Biochemist: The target is a methylated-DNA–[protein]-cysteine S-methyltransferase from Bacillales: MKRIYWSNRTYESWTLYLAATENGLCYVGFNVQGLMDWVKAKLSAYQIEQRDEEIQPYAKELELYLKGERTFFTFASDMHGTKFQLAVWREIRNIPYGQTKTYSEIANQLQKPTAIRATAAAIGANPLLFVVPCHRVIGKNGQLTGYRGGLERKRQLVLMESMQD

The starting design is a 66-residue minibinder: MSLRQRLRRLYRRQMRRVRRFFRLHMPDVLPGSPGGRTPAAQAKYRRTLAFTMRFIARKLAREAAR

In silico complex, binder last:
């Protein structure tokens, strides 16, 4: 039977909920219900279990990122999604720390410039916050629209990253 | 350059980035804008700024320890 482990980690006012398989980190979010719903929808055959020790290495790197002490992650990711979603998330991973791109720029990079709404939907479905940096995708006029972690956190992340020298 | 000068330059640089962020991404909550006078906008401005100020304080502390 395949297993998925989860735990949480609090840093200042943020509580992260993380899940991982034997192949790597597969979910990052901000509430346990979102994690459970995602696992049920995408990995329903996996037995889910809370295992703090299994999650701690991932949580440590995410904490260092939130502290501004790290701009990259060393762990493996276990990404689950449609072929189109995976392509979108790969393009988002190419956005460097401290930079942003628009939704239409991402769609253009996929050679699908007419698929902006579908691209935005895939970005919103990103299960792996920070690691797949969907907070770096913004509206054409600089608008911070939509983020699974909430717009307040998106603002804070974009601002935090803009202060990197 | 003296430590005080390095810290002042670091702070000024970070505050320019903060002001640019608000102009570009959150103009409606800026003090002095029509929307910026509401309690909700003021709270949003303060929460975003407060998160950032703690980060800036850590940067200054690291610079001071060099």
């Amino acid at each position: 039977m395949k297993r998925i482990y989860w735990s949480n980690r609090t840093y200042e006012s943020w509580t992260l909920y993380l899940a991982a398989t034997e192949n790597g980190l597969c979910y990052v979010g901000f509430n346990v219900q979102g994690l459970m719903d995602w696992v049920k929808a995408k990995l329903s055959a996996y037995q889910i279990e809370q295992r703090d020790e299994e999650i701690q290495p991932y949580a440590k790197e995410l904490e260092l990122y939130l502290k501004g002490e790290r701009t990259f992650f060393t762990f493996a990711s276990d990404m689950h999604g449609t072929k189109f979603q995976l392509a979108v998330w790969r393009e988002i991973r190419n956005i460097p720390y401290g930079q942003t791109k628009t939704y239409s720029e991402i769609a253009n990079q996929l050679q699908k410039p007419t698929a902006i709404r579908a691209t935005a939907a895939a970005i919103g479905a990103n299960p792996l916050l920070f690691v797949v940096p969907c907070h770096r995708v913004i509206g054409k006029n600089g608008q911070l629209t939509g983020y699974r972690g909430g717009l307040e956190r998106k603002r804070q992340l974009v601002l935090m990253e803009s202060m990197q020298d | 350059m003296s430590l005080r000068q390095r810290l002042r330059r670091l702070y000024r640089r970070q505050m320019r980035r903060v002001r640019r962020f608000f102009r570009l991404h959150m103009p409606d909550v800026l003090p002095g804008s029509p929307g910026g006078r509401t309690p909700a906008a003021q709270a949003k401005y303060r929460r975003t700024l407060a998160f950032t100020m703690r980060f800036i304080a850590r940067k200054l502390a690291r610079e001071a320890a060099r």

Where do they meet?

Structural biologist: Two binder helices lie against the target helix running from Glu152 to Met163. Around it, target loops present Glu12, Glu69, Gly142, Leu144 and Asp165. Every structure and binding effect we discuss is a computational prediction, not a measurement.

Biochemist: How does Phe51Met, in the binder's second helix, compare with the start?

Structural biologist: It probably binds about as well. Phe51 rests against target Trp14 and Gln156, whereas methionine keeps only Gln156, and several nearby contacts shift. The Trp14 contact seems dispensable, but the start remains the running best.

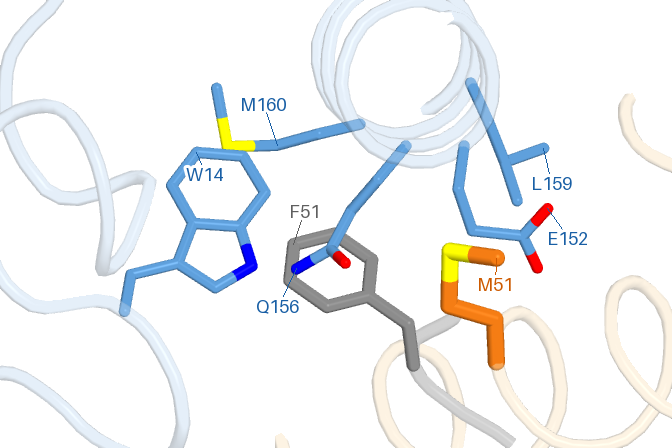
Phe51Met, with the old side chain gray, the new one orange, and target residues including Trp14 and Gln156 blue. Here and below, any dashes link polar atoms that lie close in one sampled model; the text counts only contacts that most of the models share.

Biochemist: Does Arg17Lys, in the first helix, enhance affinity?

Structural biologist: Yes, predicted affinity rises, and this becomes the running best. Like arginine, lysine lies against target Met163, hydrogen-bonds to its backbone and forms a salt bridge with Asp165. It adds a hydrogen bond to the Gln164 backbone, while binder Phe51 reaches target Met160. The shorter positive side chain may fit this helix end better.

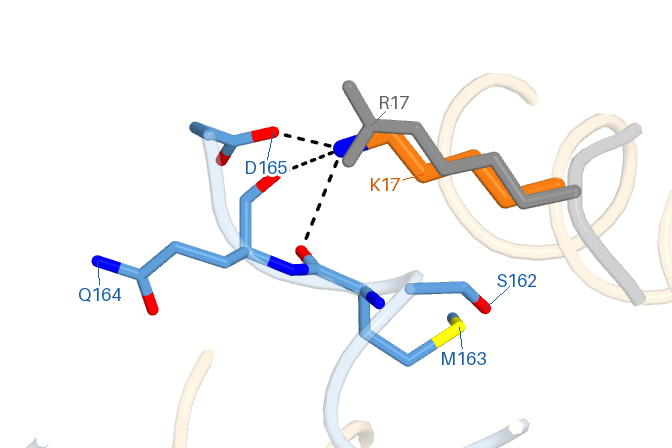
Arg17Lys beside target Met163, Gln164 and Asp165.

Biochemist: True or false: His25Gln/Arg54His strengthens binding.

Structural biologist: False; predicted binding is far weaker. In the running best, His25 on the first helix hydrogen-bonds to the backbone of target Gly142 and touches Leu144, while Arg54 on the second pairs with target Glu12. The variant cannot be placed reliably on the target, so its contacts are unknown and neither swap can be singled out.

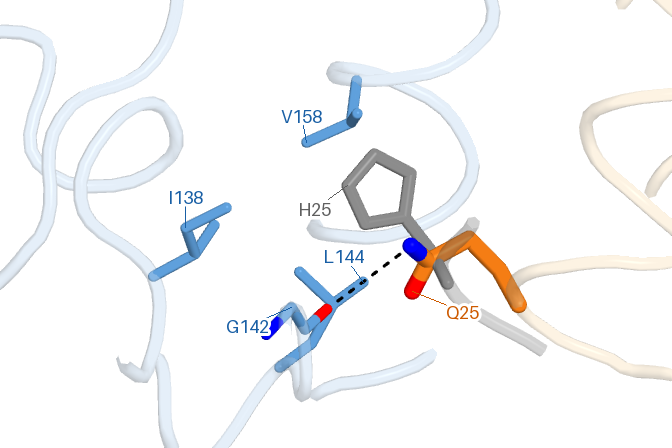
His25Gln near target Gly142 and Leu144.

Biochemist: Evaluate Phe21Asp/Arg54Lys against the running best.

Structural biologist: It probably underperforms by a wide margin. Phe21, on the first helix, nestles among target Leu144, Arg155, Val158 and Leu159. Aspartate keeps only Leu159 and adds a hydrogen bond to Ser162, while binder Gln14 and Lys17 lose contacts with target Met163. Lys54 preserves the salt bridge to target Glu12, so the likelier cause is a small charged group replacing a ring in a largely hydrophobic patch.

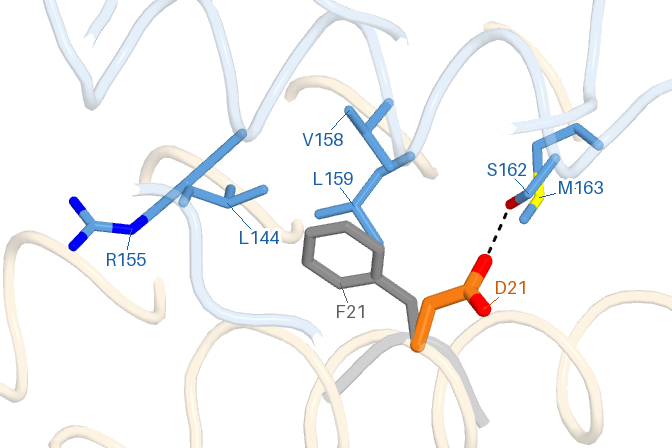
Phe21Asp with target Leu144, Arg155, Val158, Leu159 and Ser162.

Biochemist: Does Lys17Asn/Phe21Glu bind more tightly than the running best?

Structural biologist: No, computed affinity is greatly diminished. Asn17 trades lysine's contacts with target Met163, Gln164 and Asp165 for a hydrogen bond to the Ser162 backbone. Glu21 touches target Leu159 and Ser162 but gives up the rest of the ring's patch. Binder Met26 picks up contacts there, apparently without compensating. Either swap could be costly.

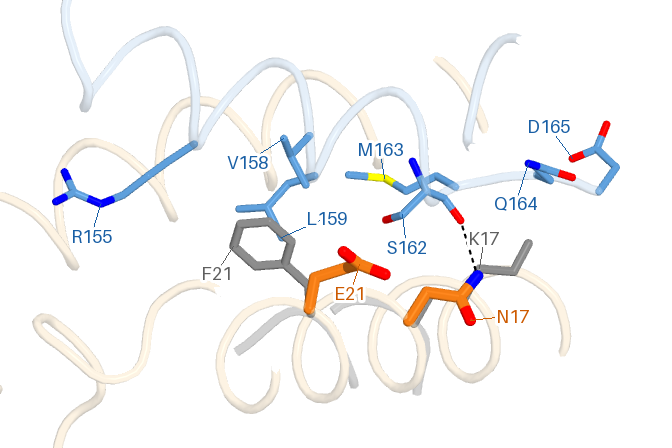
Lys17Asn/Phe21Glu near target Leu159, Ser162, Met163 and Asp165.

Biochemist: True or false: Lys17Phe/Ile56Phe improves binding.

Structural biologist: False; binding is expected to be much weaker, and no dependable bound arrangement emerges. Phenylalanine cannot reproduce Lys17's salt bridge or side-chain hydrogen bonds. Both Lys17 and the second helix's Ile56 touch target Met163, so two rings might also crowd that residue, though this is conjecture.

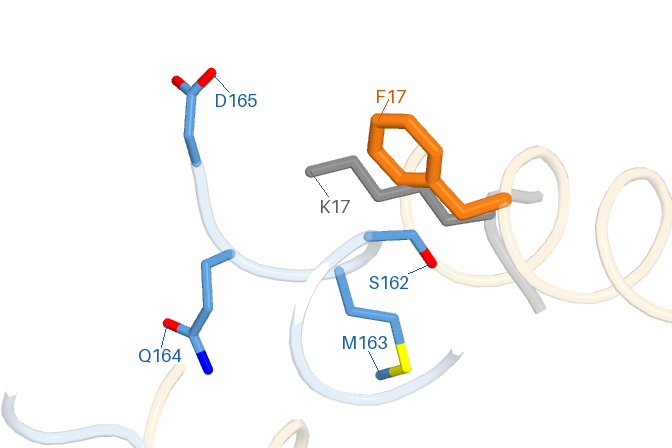
Lys17Phe beside target Met163, Gln164 and Asp165.

Biochemist: How does Lys44Trp, in the second helix, fare?

Structural biologist: It probably underperforms the running best. Lys44 lies against target Arg155, putting like charges together. Tryptophan keeps that contact without the charge, but binder Arg47, Thr48 and Lys59 lose interactions with target Gln156, Arg155 and Asp165, respectively. Its bulk may disturb how the helix sits.

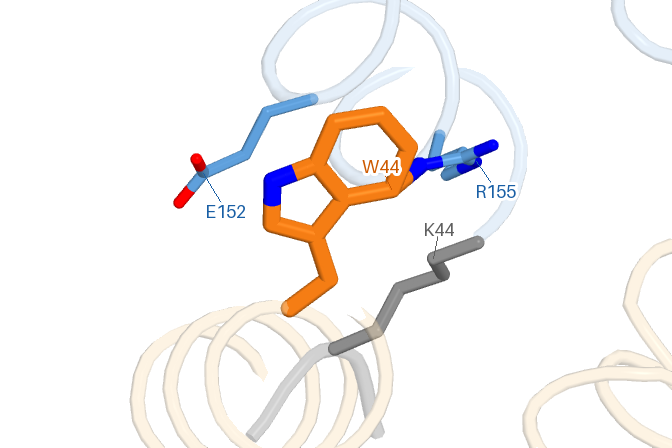
Lys44Trp near target Glu152 and Arg155.

Biochemist: Does the Lys44Asp variant show enhanced affinity?

Structural biologist: Yes, the prediction is tighter binding, and it joins Lys17 in the running best. Aspartate forms a salt bridge with target Arg155. Turning repulsion into attraction plausibly explains the gain, even though binder Val18 loses contact with target Leu159.

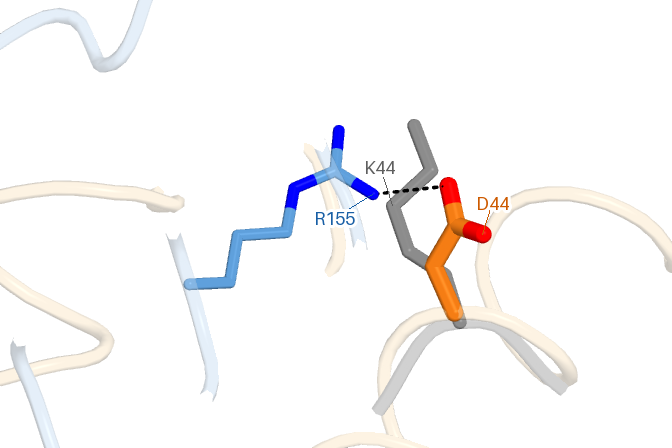
Lys44Asp beside target Arg155.

Biochemist: True or false: Leu24Arg/Thr52Gly strengthens binding.

Structural biologist: True, predicted binding improves greatly, and both swaps carry forward. On the first helix, Arg24 only grazes target Asn141 and Gly142, as leucine does. On the second, Gly52 gives up most of threonine's contact with target Leu159 and Met163. Elsewhere, binder Asp44 settles against target Arg155, binder Arg62 gains a salt bridge to target Glu69, and binder Phe51 leaves target Trp14. Removing a side chain might let the helix seat differently, but the contacts do not clearly explain so large a gain, and neither swap can claim it alone.

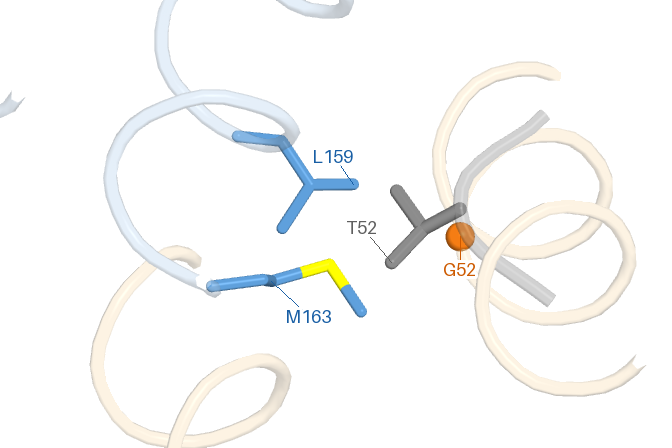
Thr52Gly facing target Leu159 and Met163.

Biochemist: Evaluate Arg47His, in the second helix, against this running best.

Structural biologist: It probably matches it, so arginine stays. Arg47 leans on target Glu152 and forms a salt bridge with it, whereas histidine merely brushes Glu152 and Gln156. That bridge seems to add little, perhaps because water competes for the charges.

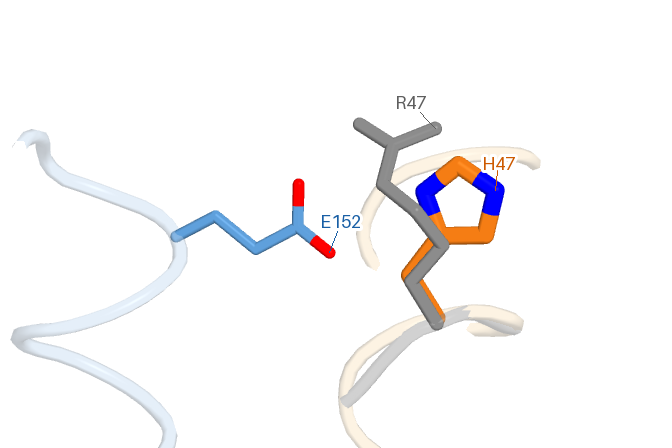
Arg47His beside target Glu152.

Biochemist: Does Phe21Trp/Phe55Val raise affinity?

Structural biologist: No, modelled affinity is comparable, and neither swap is kept. Trp21 covers the same patch as phenylalanine. On the second helix, Val55 retains target Met160 and Met163 but no longer reaches Lys67 and Gly68. Binder Arg24 gains a hydrogen bond to target Thr100 and binder Lys59 meets target Met163, while binder Arg62 loses its salt bridge. Both swaps may be tolerated, or their effects may cancel.

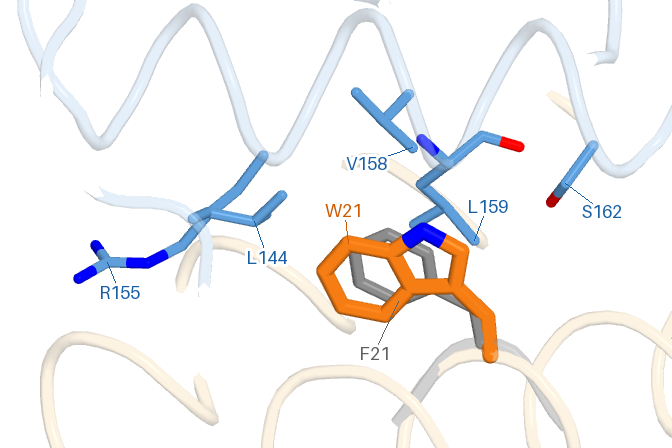
Phe21Trp among target Leu144, Arg155, Val158 and Leu159.

Biochemist: True or false: Asp44Glu tightens binding.

Structural biologist: False; computed binding is essentially unchanged, and Asp44 stays. Glutamate lies less snugly against target Arg155 but keeps the salt bridge, suggesting that negative charge matters more here than exact length.

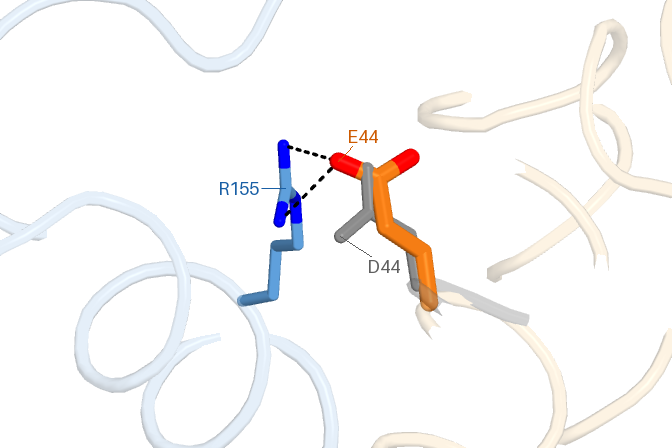
Asp44Glu beside target Arg155.

Biochemist: How does Val18Ile, in the first helix, compare?

Structural biologist: It probably ties with the running best and is not adopted. Valine touches target Leu159 and Met163, while isoleucine touches only Met163. The extra carbon appears to find nothing useful to fill.

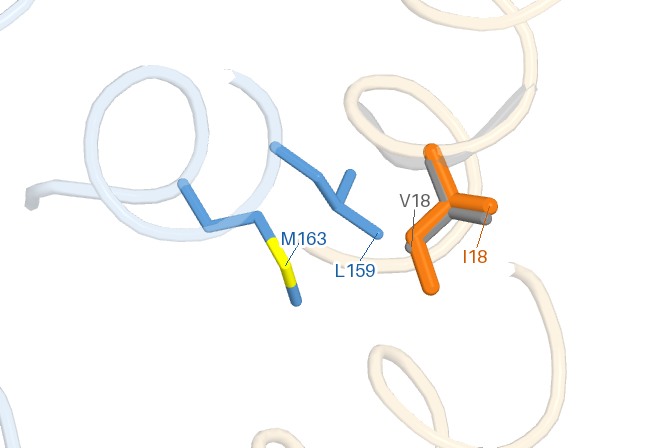
Val18Ile near target Leu159 and Met163.

Biochemist: Does Gln5Ala/Arg47Lys enhance affinity?

Structural biologist: No, expected affinity is similar, and the running best stands. Position 5, early in the first helix, makes no lasting target contact with either side chain. Lys47 keeps the positive charge but loses the salt bridge, only skimming target Glu152 and Gln156. As with histidine, that bridge looks optional.

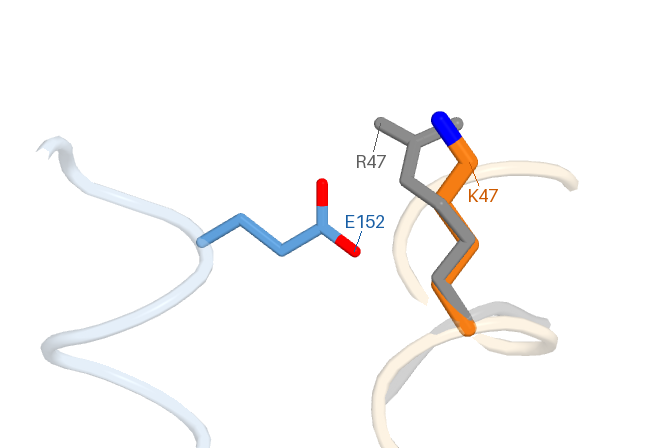
Arg47Lys beside target Glu152.

Biochemist: True or false: Leu30Ile strengthens binding.

Structural biologist: False; predicted binding stays about level, so leucine remains. Position 30 is in the loop between the binder's helices, and neither side chain consistently reaches the target, which probably explains the indifference.

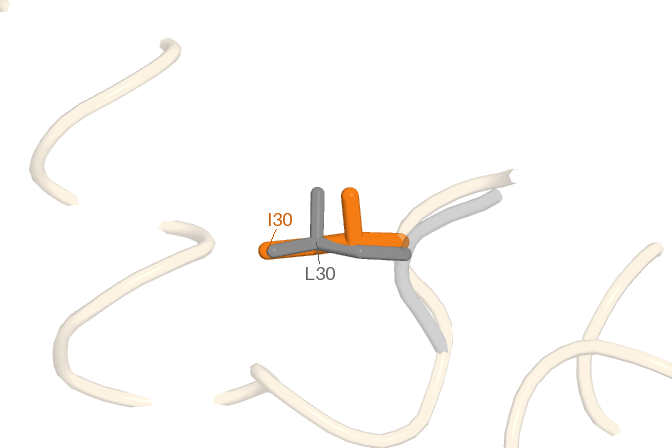
Leu30Ile, with no target residue close enough to be drawn.

Biochemist: Evaluate Arg54Lys on its own.

Structural biologist: It probably matches the running best, which keeps arginine. In this design Arg54 has only a glancing contact with target Glu12, and lysine has no persistent partner, so there seems little to lose. This also points to Phe21Asp as the damaging swap in the earlier pair, although the surrounding design differs.

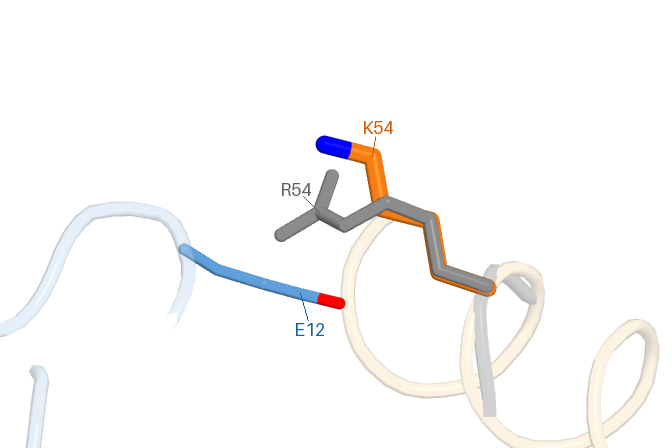
Arg54Lys near target Glu12.

Biochemist: Which design ranks best overall?

Structural biologist: The Arg17Lys/Leu24Arg/Lys44Asp/Thr52Gly variant, which has a confidently modelled interface and is predicted to bind far better than the start: MSLRQRLRRLYRRQMRKVRRFFRRHMPDVLPGSPGGRTPAAQADYRRTLAFGMRFIARKLAREAAR

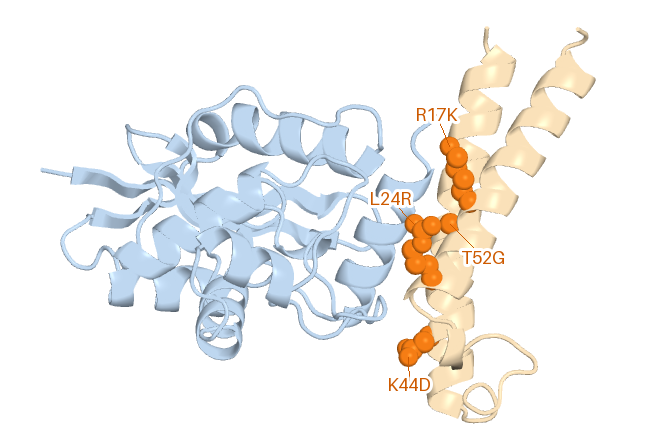
The whole final complex, with the target pale blue, the binder pale orange and side chains that differ from the start as orange spheres.

Biochemist: So what does this target want from a binder?

Structural biologist: The predictions favor a hydrophobic center bordered by complementary polar groups. An aromatic ring at binder position 21 covers target Leu144, Arg155, Val158 and Leu159, while nonpolar side chains at binder positions 18, 51, 55 and 56 gather around target Leu159, Met160 and Met163.

At the edges, they favor lysine at 17 for the target's Gln164 backbone and Asp165, and either acidic residue at 44 for target Arg155. Binder Arg24 and Gly52 are favored as a pair. The best design also retains His25 against the target's Gly142 backbone and pairs its Arg58 and Arg62 with target Glu12 and Glu69, though no variant isolates those contributions. Binder positions 5, 18, 30, 47, 51 and 54 each accept at least one alternative without predicted gain.

The predictions disfavor tryptophan or lysine at 44. With less certainty about individual blame, because the swaps come in pairs, they also warn against an acid at 21, losing the positive charge at 17, and replacing His25 and Arg54 together.